Engineer: The target is a nuclease (SNase domain protein) from Zoogloeaceae.

Target sequence: MTGYAAAALFTLGSLQTSSAYELTGRIISIADGDTVTLLDANLQQHKIRLSGIDAPERRQPFGNRSRLHLGALVFGRQVTADCPKTDRYNRAVCRLEVDGVDANLAQIEAGMAWHYKDYAREQRAPDRRRYAQAEDEARQSRRGLWADRAPVAPWDFRKARKNTPR

Starting nanobody, numbered sequentially: QVQLVESGGGLVQPRGSLRLSCAASGFIPGIRYMSWYRQAPGKEREMVSTISISSGRTNYSDSVKGRFTISRDNAKNTVYLHMNSLKPEDTAVYYCNAAVKGDFPWGQGTQVTVSS

Analyst: Every structure and binding outcome here is a prediction, with nothing measured.

Engineer: What does Y33K do in the binder's CDR1?

Analyst: Predicted affinity decreases sharply. Tyr33 lies against target Leu73 and Arg77 and hydrogen bonds to target Asp99, whereas the lysine variant has no reliable docking arrangement. Lysine could complement an aspartate, but losing the ring and bringing positive charge near Arg77 probably costs more. The starting design remains the baseline.

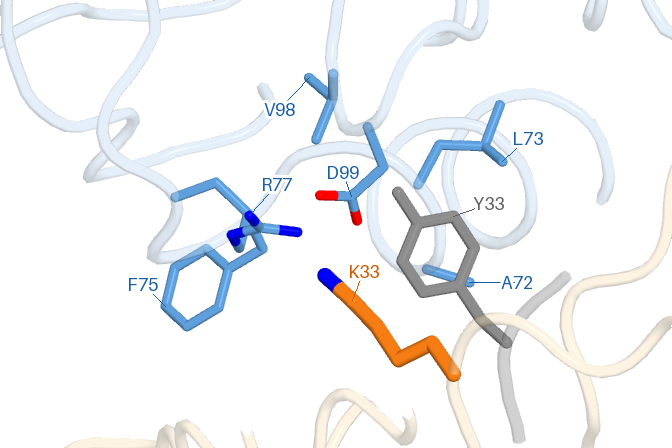
Y33K near target Leu73, Arg77 and Asp99, with the old side chain gray, the new one orange and target residues blue. In every panel, a dashed line is a polar contact in that particular model; a bond that most other predictions lack is treated as absent in the text.

Engineer: And Y33K+I51W+N59Q+K101Y, which spans the CDRs?

Analyst: It is predicted to be very harmful. In the baseline, binder Ile51 grazes target Arg77, Asn59 meets target Gly76, and Lys101 rests against target Glu109. The variant cannot be placed with confidence. Y33K does that alone, so the other mutations cannot be judged.

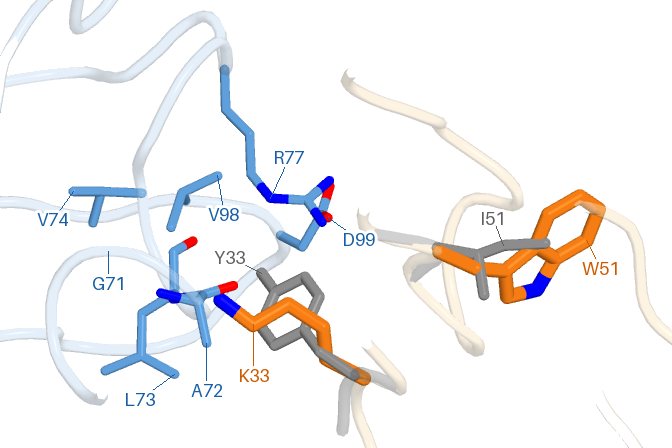
Y33K and I51W, laid onto the baseline's pose, near target Leu73, Arg77 and Asp99.

Engineer: How about A99V in CDR3?

Analyst: Predicted affinity increases, making this the baseline. Binder Ala99 hardly reaches target Leu73, while valine sits against both Ala72 and Leu73. Its extra methyl groups probably fill space on this nonpolar helix face. The gain comes despite binder Arg32 losing its salt bridge to target Glu109.

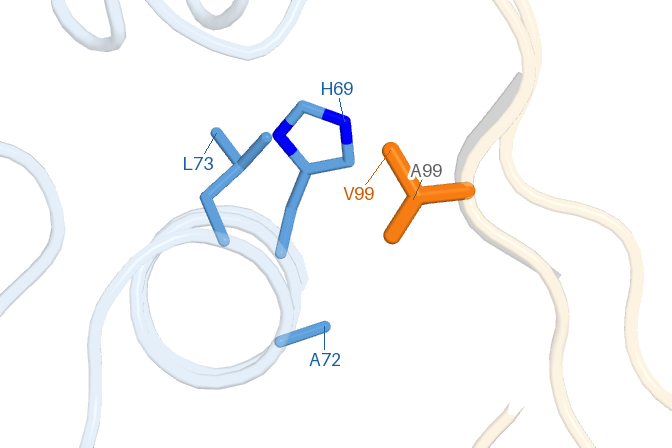
A99V beside target His69, Ala72 and Leu73.

Engineer: What happens with S35A+G102R?

Analyst: The pair is predicted to destabilize the complex and is dropped. In CDR3, Gly102's backbone hydrogen bond to target Arg143 gives way to contact between arginines, whose like charges may repel. In CDR1, Ala35 loses serine's faint contact with target Ala72. Binder Tyr37 also loses its hydrogen bond to that alanine's backbone, although Phe104 gains contact with target Arg65.

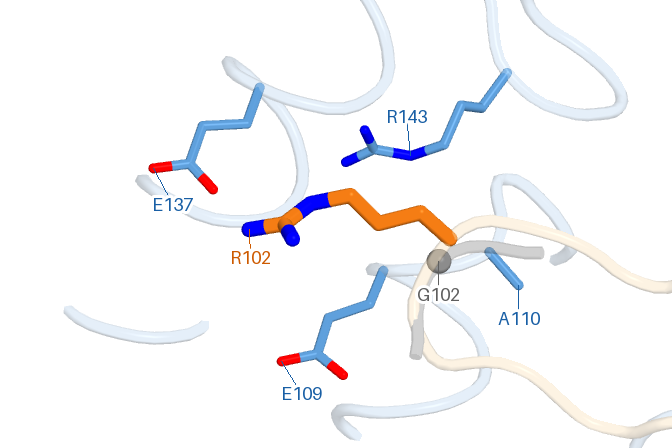
G102R near target Glu109 and Arg143.

Engineer: What about R32G+Y33I+S35T+G102N?

Analyst: Predicted affinity falls steeply, and the binding geometry becomes uncertain. The variant removes the Arg32 side chain that meets target Val101, along with Tyr33's ring and hydroxyl. It also alters positions facing target Ala72 and Arg143. Tyrosine loss is a plausible cause, but it is not isolated here.

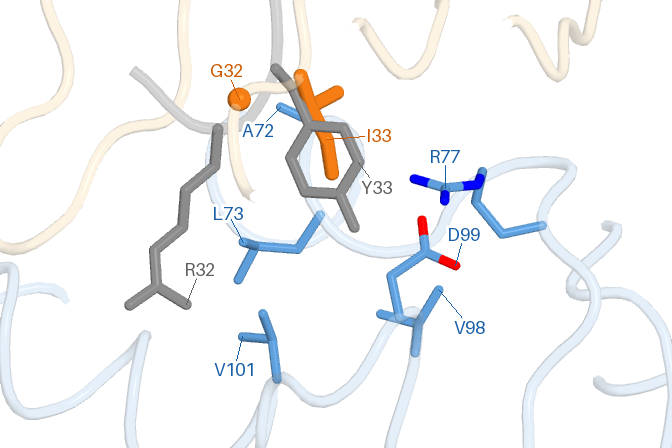
Y33I and R32G near target Leu73, Arg77, Asp99 and Val101.

Engineer: How does Y33R+S35K+S52Y+R57L fare?

Analyst: It is predicted to destabilize the complex greatly, leaving no dependable pose. In the baseline's CDR2, Ser52 and Arg57 only brush target Arg77. Replacing Tyr33 while adding positive charges to CDR1 may suit that arginine and the nearby nonpolar helix face poorly.

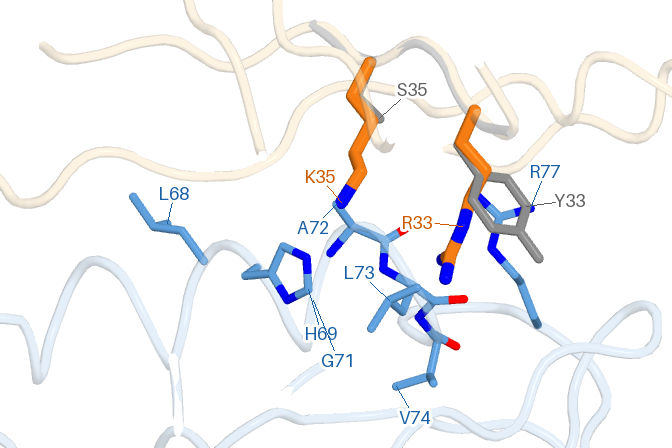
Y33R and S35K, laid onto the baseline's pose, near target Ala72, Leu73 and Arg77.

Engineer: And R32K+Y33G+S52G+K101I?

Analyst: This is predicted to be very harmful too, and its contacts cannot be trusted. Lys32 keeps arginine's charge, but Gly33 offers no side chain to target Leu73 and Arg77, and Gly52 removes a hydroxyl near target Asp99. Ile101 removes a positive charge beside target Glu109. Several of these losses could contribute.

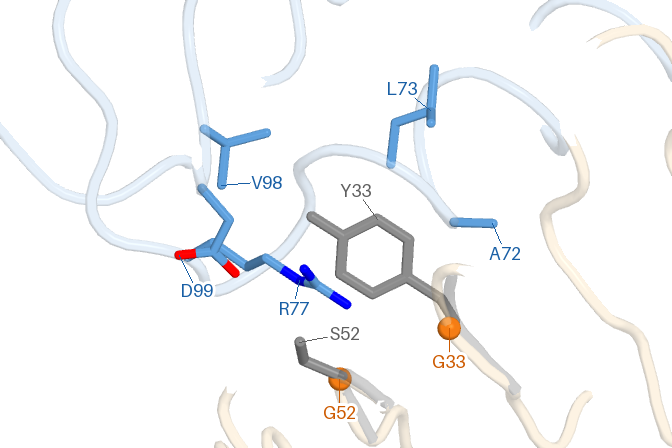
Y33G and S52G near target Leu73, Arg77 and Asp99.

Engineer: What comes of R32T+N59H+N97I+D103L?

Analyst: A large decrease in predicted affinity. Thr32 loses target Val101, and His59 hydrogen bonds to the target backbone at Gly76 instead of Phe75 while leaning on target Arg77. In CDR3, Ile97 makes no lasting contact and Leu103 stays peripheral. Binder Thr50 loses its hydrogen bond to target Arg77, and Val99 loses target Ala72. These losses apparently outweigh a new salt bridge from Lys101 to target Glu109.

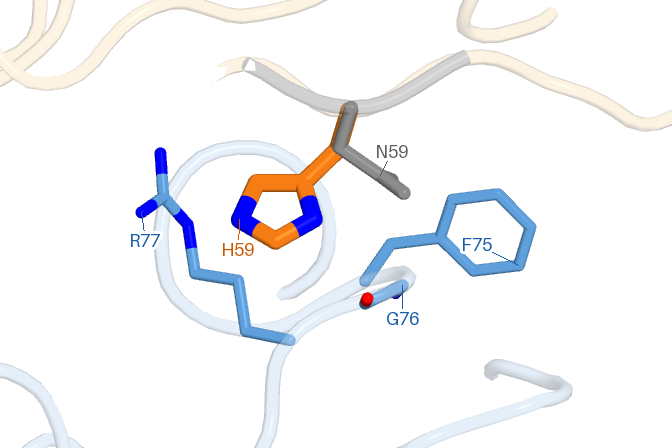
N59H beside target Phe75, Gly76 and Arg77.

Engineer: What about Y33T+N59Y+G102P+F104Y?

Analyst: Strong destabilization is predicted, with no convincing placement. Threonine lacks Tyr33's reach, proline may distort the CDR3 backbone that bonds to target Arg143, and Tyr104 adds a hydroxyl where phenylalanine meets target Leu68, His69, Ala72 and Met112. Their effects cannot be separated from each other or from N59Y.

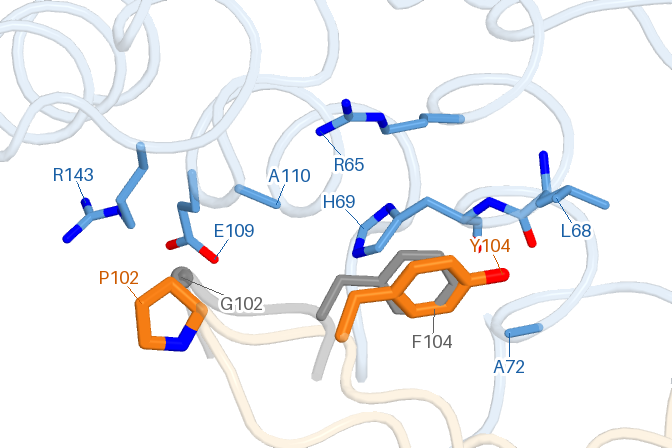
F104Y and G102P near target Leu68, His69, Ala72 and Arg143.

Engineer: How does Y33H do alone?

Analyst: It is predicted to be harmful. The smaller ring only skims target Ala72, Leu73 and Arg77, and the hydrogen bond to target Asp99 disappears. Binder Arg32 regains its salt bridge to target Glu109, but framework Arg45 loses target Leu68. Aromatic character alone seems insufficient.

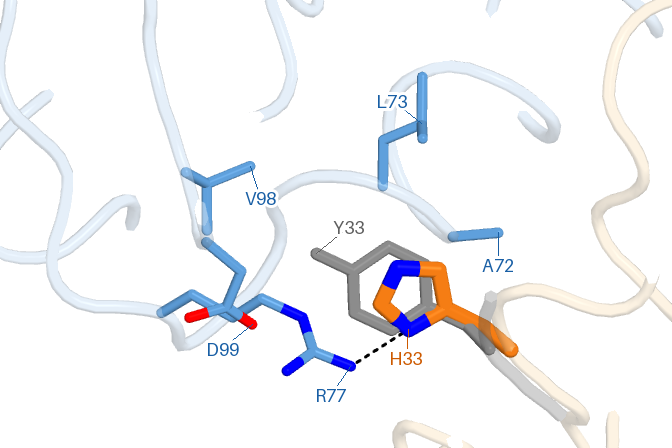
Y33H near target Leu73, Arg77 and Asp99.

Engineer: And Y33W?

Analyst: Predicted affinity decreases, so the A99V design remains the baseline. Tryptophan keeps contact with target Leu73 and Arg77 and extends to target Val98 and Val101, yet makes no hydrogen bond to Asp99. This suggests that tyrosine's combination of ring and hydroxyl matters more than added nonpolar surface.

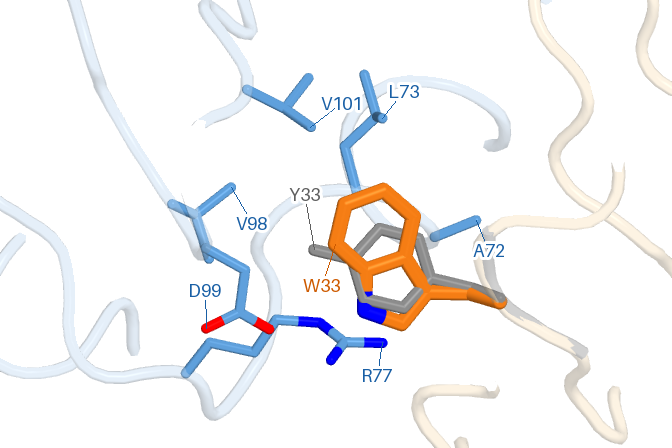
Y33W near target Leu73, Arg77, Val98, Asp99 and Val101.

Engineer: What does S52R+N97F do?

Analyst: It is predicted to be very harmful, with no clear binding arrangement. Binder Ser52 lightly touches target Arg77 and Asp99, and Asn97 just reaches target Ala72. Such faint contacts do not explain the drop, though the bulkier replacements may lack room.

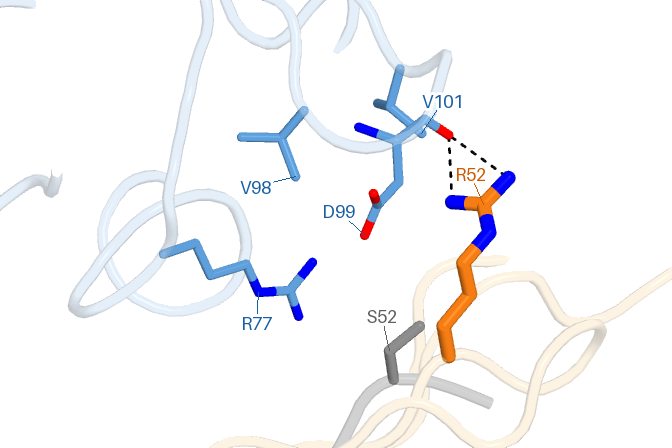
S52R near target Arg77 and Asp99.

Engineer: How about K101R+G102F in CDR3?

Analyst: The pair is predicted to stabilize the complex and joins the baseline. Arg101 keeps lysine's contact with target Glu109 and adds a salt bridge to it. Phe102 trades glycine's backbone hydrogen bond for packing against target Glu109 and Arg143. A neutral ring can cover these side chains without the repulsion suspected for Arg102, although either mutation could supply the gain.

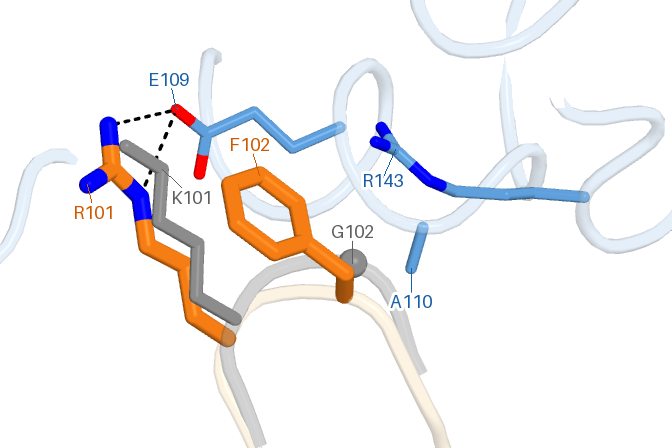
G102F and K101R beside target Glu109, Ala110 and Arg143.

Engineer: What happens with N97L+R101E?

Analyst: Predicted affinity drops markedly, and the baseline stands. Glu101 loses both the salt bridge and the packing with target Glu109, as might be expected between negative charges. Leu97, like asparagine, scarcely meets target Ala72. Binder Arg32, Val99 and Phe104 also lose target Val101, Leu73 and Leu68, respectively. Charge reversal is a likely cause, but N97L may share the blame.

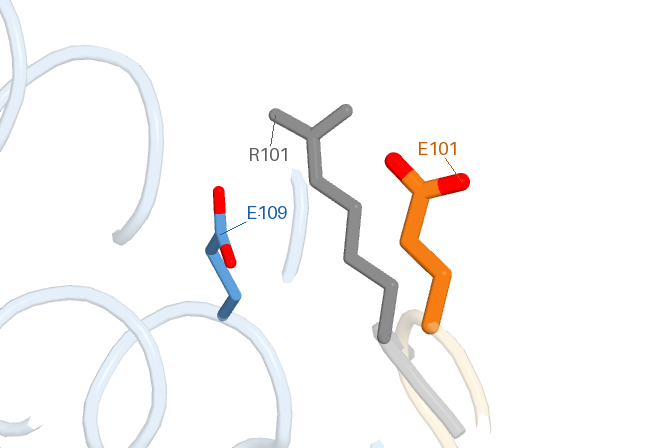
R101E beside target Glu109.

Engineer: And V99A+F102Y?

Analyst: This variant is predicted to be harmful and is not kept. Tyr102 retains phenylalanine's contacts with target Glu109 and Arg143, while Ala99 falls almost out of reach of target Ala72 and Leu73. Given the earlier gain from A99V alone, valine loss is the likelier explanation.

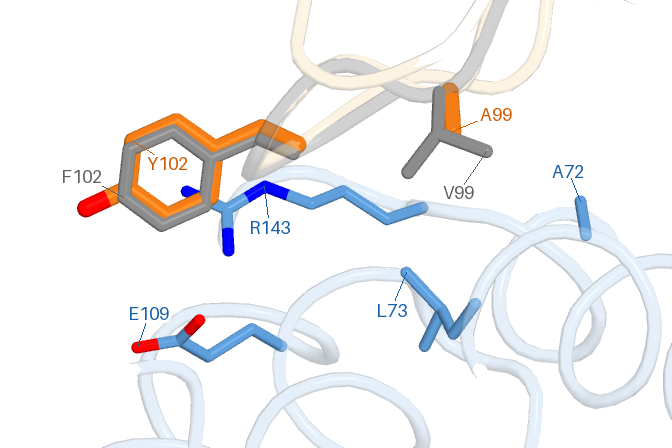
F102Y and V99A near target Ala72, Leu73, Glu109 and Arg143.

Engineer: How does S52T+S55D+N59Y+F104L fare?

Analyst: It is predicted to be helpful and becomes the baseline. In CDR2, Tyr59 extends asparagine's contact with target Gly76 to Arg26 and Phe75, while Thr52 stays marginal and Asp55 makes no stable contact. Leu104 keeps target His69 and Ala72 but gives up Leu68 and Met112.

Elsewhere, binder Tyr37 loses its hydrogen bond to target Leu68's backbone, and Val99 and Arg101 lose packing with target Leu73 and Glu109, respectively. Tyrosine's broad ring may compensate, but no mutation is isolated.

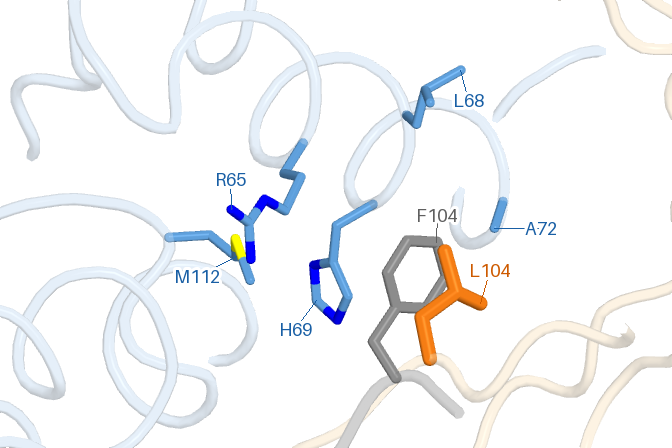
F104L near target Leu68, His69, Ala72 and Met112.

Engineer: Which design is best overall?

Analyst: The one carrying S52T+S55D+N59Y+A99V+K101R+G102F+F104L, with a confidently modelled interface and predicted affinity far above the start.

Final sequence: QVQLVESGGGLVQPRGSLRLSCAASGFIPGIRYMSWYRQAPGKEREMVSTITISDGRTYYSDSVKGRFTISRDNAKNTVYLHMNSLKPEDTAVYYCNAVVRFDLPWGQGTQVTVSS

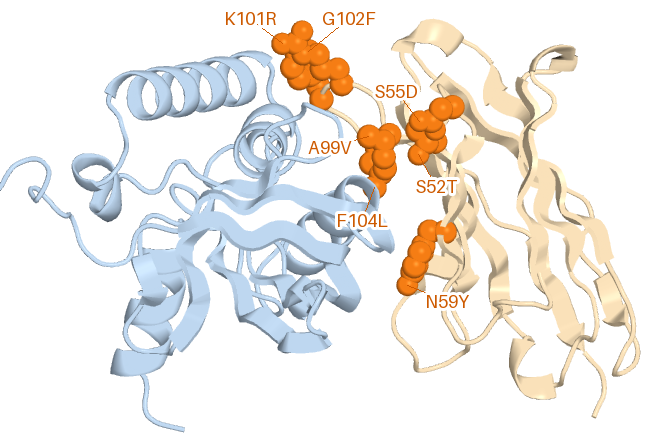
The whole final complex, with the target pale blue, the binder pale orange and side chains that differ from the start as orange spheres.

Engineer: What does this target want from a binder?

Analyst: The predictions favor tyrosine at binder position 33, covering target Leu73 and Arg77 while bonding to Asp99, and a compact nonpolar valine at 99 against target Ala72. Single mutations support both. Evidence from combinations favors positive Arg101 opposite target Glu109, aromatic Phe102 against target Arg143 and Tyr59 across target Arg26, Phe75 and Gly76, with leucine accommodated at 104.

The favored design also retains framework contacts: Tyr37, Arg45 and Trp106 against target Leu68, Met47 against target Phe75, and acidic Glu44 paired with target Arg58 and Arg67. In CDR2, Thr50 hydrogen bonds to target Arg77 and Arg57 pairs with target Asp99.

The predictions argue against replacing Tyr33 or shrinking Val99 and, less certainly, against negative charge at binder position 101, positive charge at 102, and bulky side chains at 52 or 97.